Q: How does a small protein grip a site that combines a strand's polar backbone with largely greasy helix surfaces? The target is a short-chain dehydrogenase, and the binder is a 71-residue minibinder.

Target sequence: MVARGEGAFIVTASAAGLLNIVETAPYGVTKHAAVAYAEWLRIGYGRRGVRVSCLCPQGVATAMTAGGAGSAEVDGMLTPAQVAGDVVAALRDETFLILPHPEVLEYLRGKTANYDRWLGGMQKLYSKQVLGQ

Starting binder: NDDELLKILLKDQEINRAIIKQINPNAPDPEPIYYQLSVGPDGFTIYPEVYLTKDLKGRDVIIISFFARPV

Here is the predicted structure of the unmutated complex.
């Protein structure tokens, strides 16, 4: 792949890799690691003819989420086929960050604009969703 | 919460299988390759799950998910 200057890396991460979640640490940490890895691949290989994209879906309807997905339902559920279509388009267009829910980008701008305020909002979400308050 | 972690893992696998199918509908479904990355002795282990496939022009496509198990 690299030796021929062709091919692609697609890293399937999550919106939780950009915005975290309040329910559990291993998922958010793992998905942040996935985003970091995709960025590292793009930095190292992206100018050597290798396409690198990072998929960060939020709510995706699967057989296991048919009863709802909690906070993932905030911006609507997508099917795996809809998400895969976004990936195929990103491969064609050489887009790195694939956001099937475009609202994720605006949330990320809010996070980085004021980290402490964003964490305050996440603490309120934690109280509501985890502590039942 | 192991039940929610299982749902998330299966979701990623379904997405990855859909990507493979749309990249090359005639390609056989690859078996994933698993690796292990430990995050400290008392933390958790990250498992990269890797699919190797090709597009319709025969170019390599590598799809990677990360999932975790508590120690």
């Amino acid at each position: 792949m690299v030796a021929r200057g062709e091919g692609a890396f697609i890293v399937t991460a999550s919106a939780a890799g950009l915005l975290n979640i309040v329910e559990t640490a291993p998922y958010g940490v793992t998905k942040h690691a996935a985003v970091a890895y995709a960025e590292w691949l793009r930095i190292g290989y992206g100018r050597r003819g290798v396409r690198v994209s990072c998929l960060c879906p939020q709510g995706v309807a699967t057989a296991m989420t048919a009863g709802g997905a909690g906070s993932a339902e905030v911006d609507g559920m997508l099917t795996p086929a809809q998400v895969a279509g976004d990936v195929v388009a990103a491969l064609r267009d050489e887009t790195f960050l694939i956001l099937p829910h475009p609202e994720v980008l605006e949330y990320l701008r809010g996070k980085t604009a004021n980290y402490d305020r964003w964490l305050g909002g996440m603490q309120k979400l934690y109280s509501k969703q985890v502590l039942g308050q | 919460n192991d039940d929610e972690l299982l749902k998330i893992l299966l979701k990623d696998q379904e997405i990855n299988r859909a990507i493979i199918k749309q990249i090359n509908p005639n390609a056989p479904d690859p078996e994933p390759i698993y690796y292990q990355l430990s995050v400290g002795p008392d933390g958790f282990t990250i498992y990269p799950e890797v699919y190797l496939t090709k597009d319709l022009k025969g170019r390599d496509v590598i799809i990677i998910s990360f999932f975790a198990r508590p120690v």

A: It has to satisfy hydrogen-bonding groups while covering nonpolar ones. The binder's third strand pairs with target A8, I10 and T12, while its helix and second strand lie against target helices. All structures and outcomes here come from a prediction model, and real binding may differ.

Q: What does I8K+F44Y do?

A: It is expected to enhance affinity and becomes the current lead. Helix residue K8 rests against target Y27, as isoleucine did. On the second strand, Y44 keeps target P26 but loses V29. Both add polarity while retaining a nonpolar portion, though the contacts do not explain the gain.

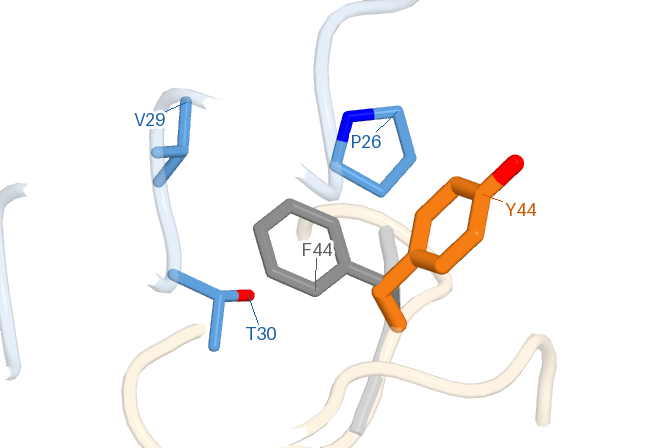
F44Y near target P26, V29 and T30, with the old side chain gray, the new one orange and target residues blue. Throughout, dashed lines are the polar contacts of just the one model drawn; the discussion ignores those that don't recur across predictions.

Q: And D60F+I63M+F66N, all on the third strand?

A: The design is less likely to bind, by the model. F60 keeps its backbone pairing but loses target M1 and the salt bridge to R4. M63 still meets target I10. N66 gives up target A34, Y37 and a backbone hydrogen bond to K31, so the strand's grip probably loosens.

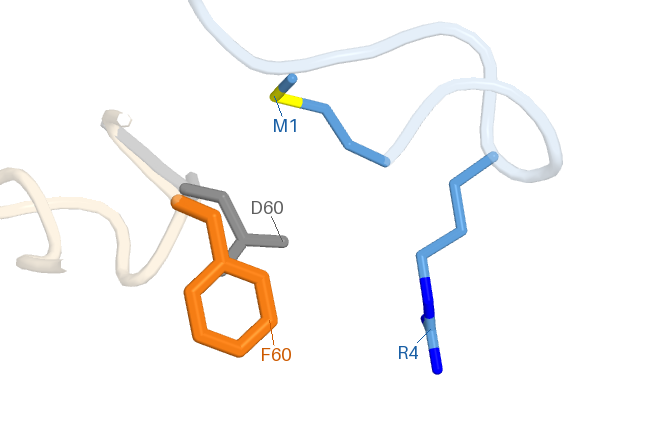
D60F beside target M1 and R4.

Q: What about K8I+E14L+A18L in the helix?

A: Expected affinity falls. I8 still touches target Y27, while L14 and L18 stay on target P80. The greasier side chains find no new partners, so they may simply leave more nonpolar surface exposed.

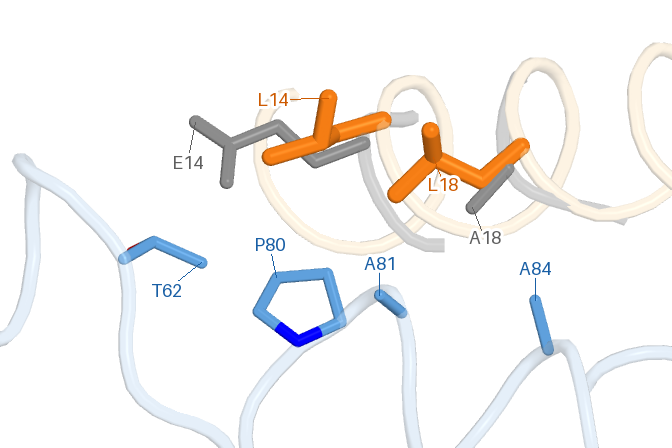
A18L and E14L near target T62, P80, A81 and A84.

Q: How does N16D+A18S+Q22N fare?

A: These helix mutations are expected to reduce affinity. D16 retains the hydrogen bond to target T12, and S18 stays on target P80. The shorter N22 touches target A84 but no longer bonds to the backbone of A81 and G85. No single cause is isolated.

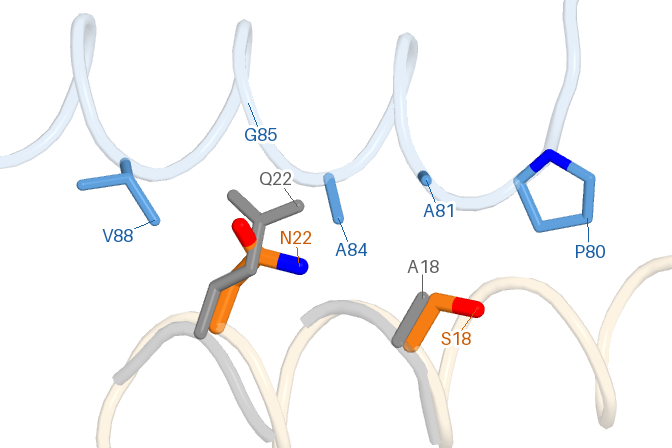
Q22N and A18S near target P80, A81, A84 and G85.

Q: What happens with G40A+I46M+F66P?

A: By the model, binding becomes more likely, and this is now the current lead. Second-strand M46 settles onto target T30, which isoleucine only grazed. P66 keeps target A34 and the backbone hydrogen bond to K31, while binder I64 takes over target Y37. Position 66 therefore seems not to need an aromatic ring. Loop residue A40 has no steady contact.

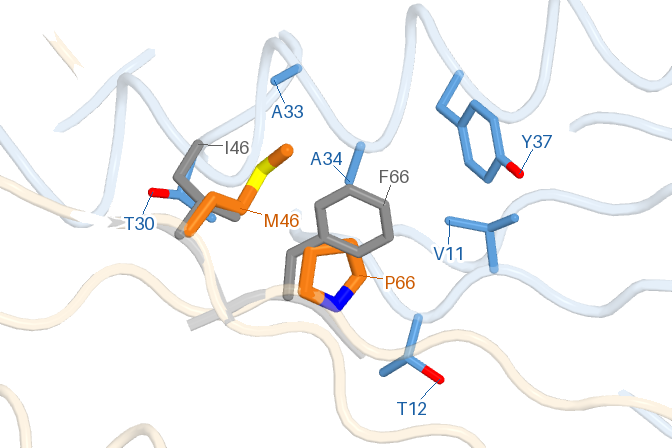
F66P and I46M near target T30, A34 and Y37.

Q: And Q22W+R59K+I63V?

A: This design is far less likely to bind, by the model, which cannot place it confidently. Previously, helix residue Q22 bonded to target backbone, and on the third strand R59 sat near target R51 and I63 against target I10. A bulky tryptophan might crowd the target helix, but that is speculation.

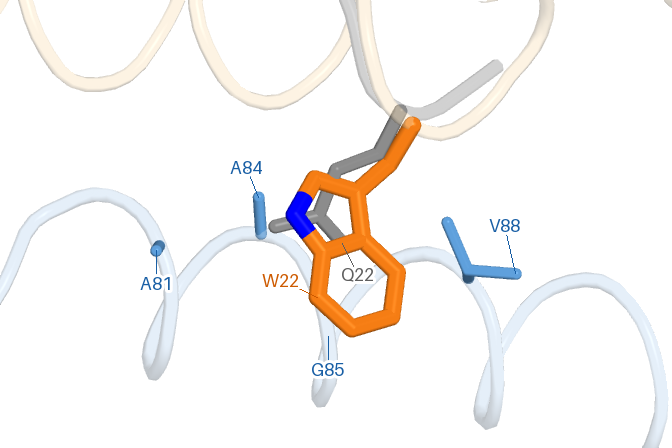
Q22W near target A81, A84, G85 and V88.

Q: What comes of I33E+P41E+P48M?

A: Expected affinity rises, making this the current lead. These positions, in the first strand, a loop and the second strand, have no steady target contact before or after. Any benefit may come through the binder's own fold or charge.

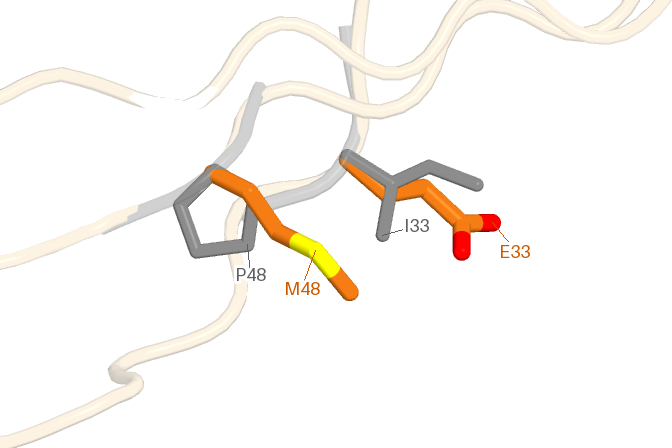
I33E and P48M, with no target residue close enough to draw.

Q: What about K11E+Q22D+I23L in the helix?

A: Predicted affinity is about unchanged, so the current lead stays. E11 meets target T62, where lysine brushed Q58. D22 trades target A84 and the hydrogen bonds to target backbone for contact with V88, and L23 shifts from target L91 to V88. Those hydrogen bonds appear replaceable.

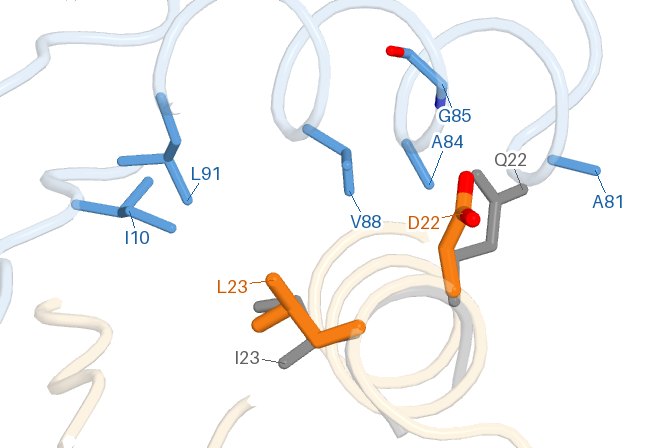
Q22D and I23L near target A81, G85, V88 and L91.

Q: How does A18N+D60M+I62F compare?

A: It is about as likely to bind, by the model, and is not kept. N18 adds target A81 to its contact with P80. M60 and F62 preserve the strand pairing and both cover target M1, with F62 also on F9. This patch seems to accept different nonpolar shapes.

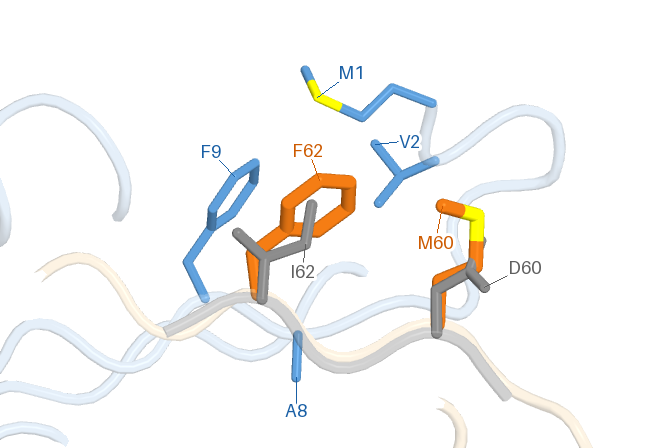
I62F and D60M near target M1, A8 and F9.

Q: And K8Q+E14R+A68E?

A: Expected affinity holds level, and the current lead stands. Q8 stays on target Y27 and R14 on target P80. Third-strand E68 keeps target P26, adds Y27 and hydrogen-bonds to T30. The cost of stripping water from a carboxylate may offset these additions.

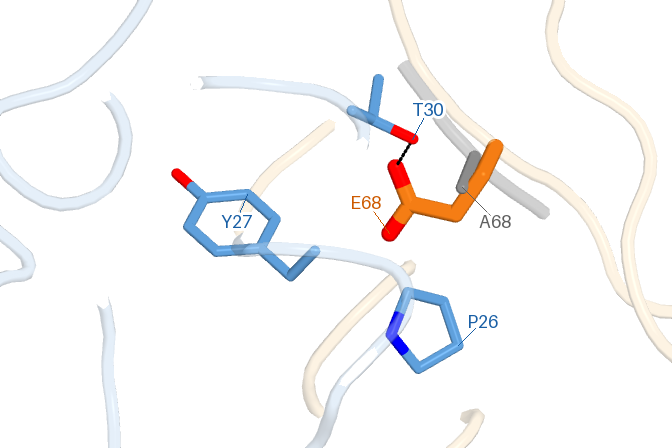
A68E beside target P26, Y27 and T30.

Q: What does N16I+D60E+V61K do?

A: It is expected to reduce affinity. I16 touches target T12 but cannot form asparagine's hydrogen bond. E60 swaps target M1 for a salt bridge with R4. Third-strand K61 reaches target A8 and L91, while binder I23 loses L91. A charge in that greasy spot is plausibly costly.

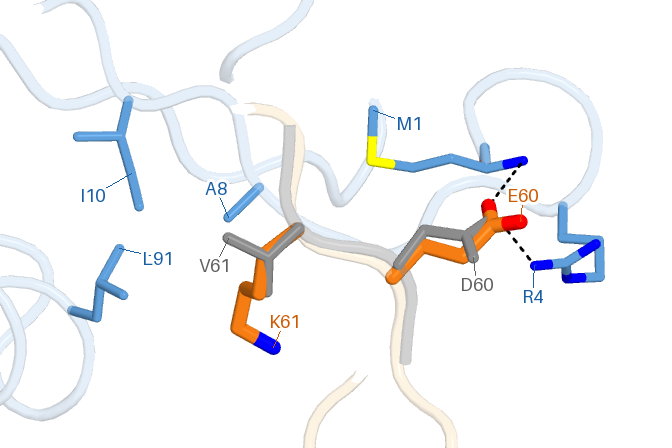
D60E and V61K near target M1, R4, A8 and L91.

Q: What about Y44Q+V61A+I64V?

A: Binding becomes less likely, by the model. Q44 still meets target P26, A61 touches target A8, and V64 retains target F9, Y37 and the strand pairing. Binder I23 again loses target L91. Smaller side chains may fill the interface less well despite similar contacts.

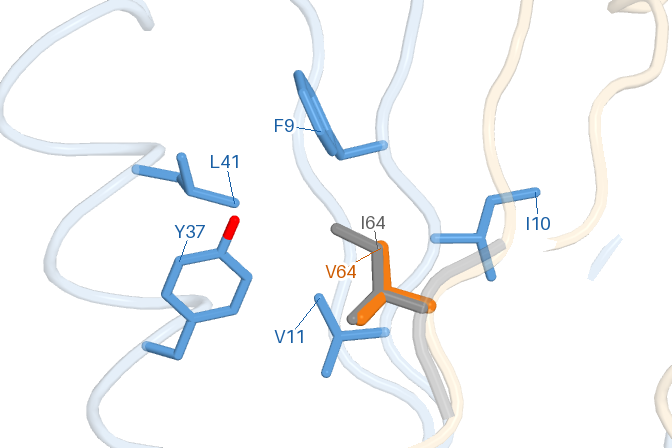
I64V near target F9, I10 and Y37.

Q: And I19V+M46V+D60L?

A: Little change in affinity is expected, and the mutations are dropped. Helix residue V19 keeps target A84 and V87. V46 only skims target T30, as methionine does in the current lead. L60 preserves target M1 and the pairing with A8, so an acid seems unnecessary there.

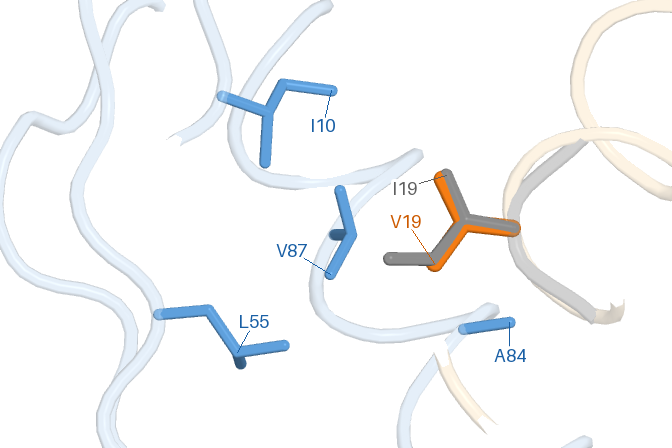
I19V near target A84 and V87.

Q: How does E4L+L10E+S65T fare?

A: It is more likely to bind, by the model, and takes over as the current lead. In the helix, L4 gains contact with target E23, where glutamate had none and might have been repelled. Position 10 has no steady contact either way. Third-strand T65 sits against target T12, which serine barely reached. Its extra methyl and preference for strands may help, though the mutations share the credit.

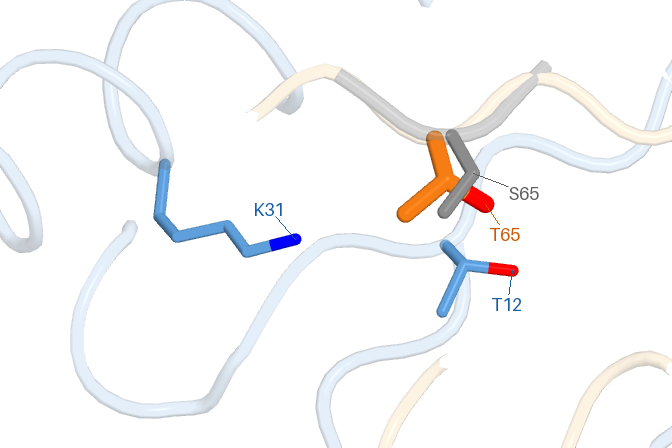
S65T beside target T12 and K31.

Q: What happens with K8Q+I23V?

A: Predicted affinity hardly moves, so neither is kept. Q8 adds hydrogen bonds to target Y27 and the G59 backbone, plus contact with V60. The shorter V23 loosens its hold on target L91, and binder V61 loses target I10. Gains and losses may cancel.

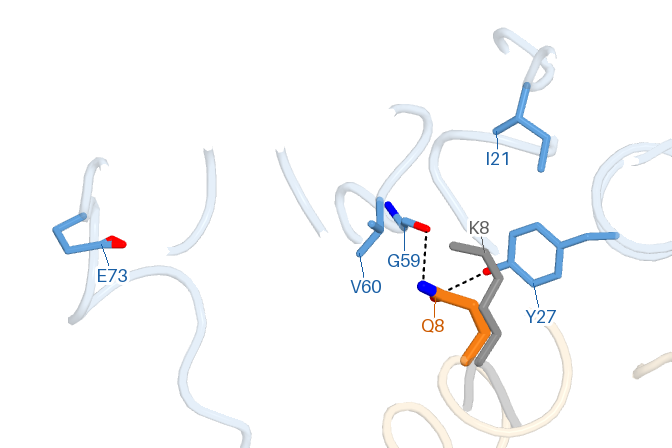
K8Q near target Y27, G59 and V60.

Q: And N1S+K11E+Q22D?

A: By the model, binding is about equally likely, and the current lead remains. Terminal residue 1 has no steady contact either way, and position 11 only brushes the target. D22 again exchanges hydrogen bonds to target backbone for contact with V88, without apparent net cost.

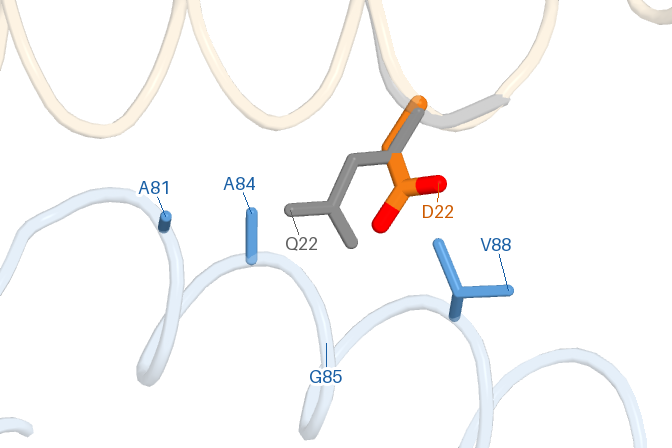
Q22D near target A81, G85 and V88.

Q: What about N16K+A18I+I63E?

A: A large drop in affinity is expected. K16 loses the hydrogen bond to target T12. I18 spreads from target P80 onto A81 and A84, while binder Q22 loses its bonds to target backbone. E63 bonds to target T12 but puts a charge against nonpolar I10. Charged groups may fit poorly in this central region.

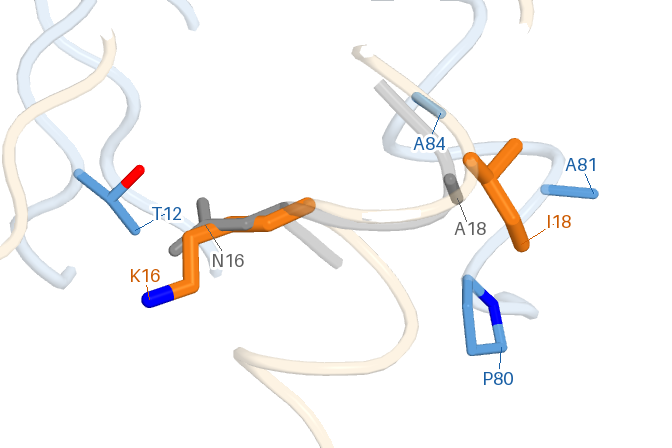
A18I and N16K near target T12, P80, A81 and A84.

Q: What does K7R+E14A+V71N do?

A: Expected affinity stays much the same, and the design is not kept. Helix position 7 and terminal position 71 have no steady contact before or after. A14 still touches target P80, suggesting that a long side chain is unnecessary there.

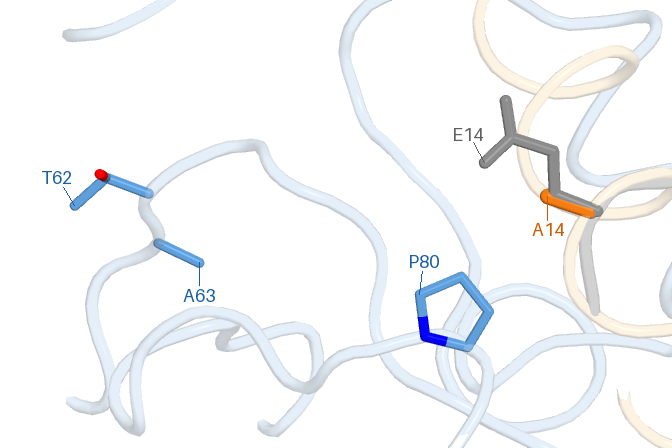
E14A near target T62, A63 and P80.

Q: Which design is best overall?

A: The one combining I8K+F44Y, G40A+I46M+F66P, I33E+P41E+P48M and E4L+L10E+S65T. By the model, it is far more likely to bind than the starting design, and its interface is confidently predicted.

Its sequence: NDDLLLKKLEKDQEINRAIIKQINPNAPDPEPEYYQLSVAEDGYTMYMEVYLTKDLKGRDVIIITPFARPV

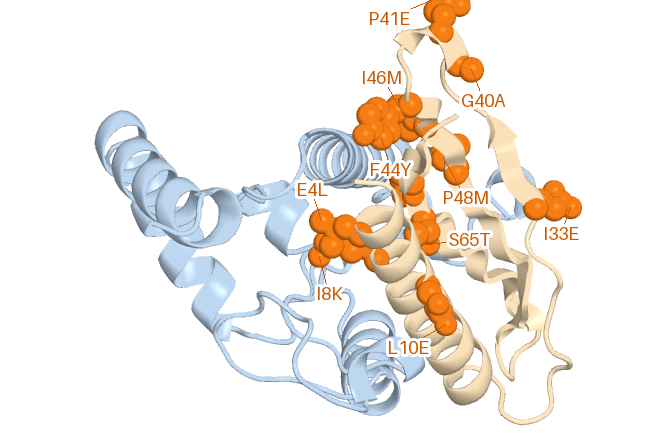
The whole final complex, with the target pale blue, the binder pale orange and side chains that differ from the start as orange spheres.

Q: What does this target want from a binder?

A: The predictions favor a strand in which binder positions 60, 62 and 64 pair with target A8, I10 and T12. Nonpolar side chains at 61 to 64 cover target M1, F9, I10 and Y37, followed by T65 on target T12 and P66 on target A34. Beside them, binder Y44 and M46 meet target P26 and T30.

In the binder helix, they favor nonpolar residues at 15, 19 and 23 against the target helix running from P80 to L91, with D12 forming a salt bridge to target K31 and N16 a hydrogen bond to target T12. Lysine or glutamine suits position 8, and glutamine or aspartate position 22.

Every design replacing binder N16 or I63 has lower predicted affinity, although mutations always come in groups, so individual blame is uncertain. With that caution, the predictions favor keeping both and avoiding charge at 61 or 63, large greasy residues at 18, tryptophan at 22, and shrinking 61 and 64 together.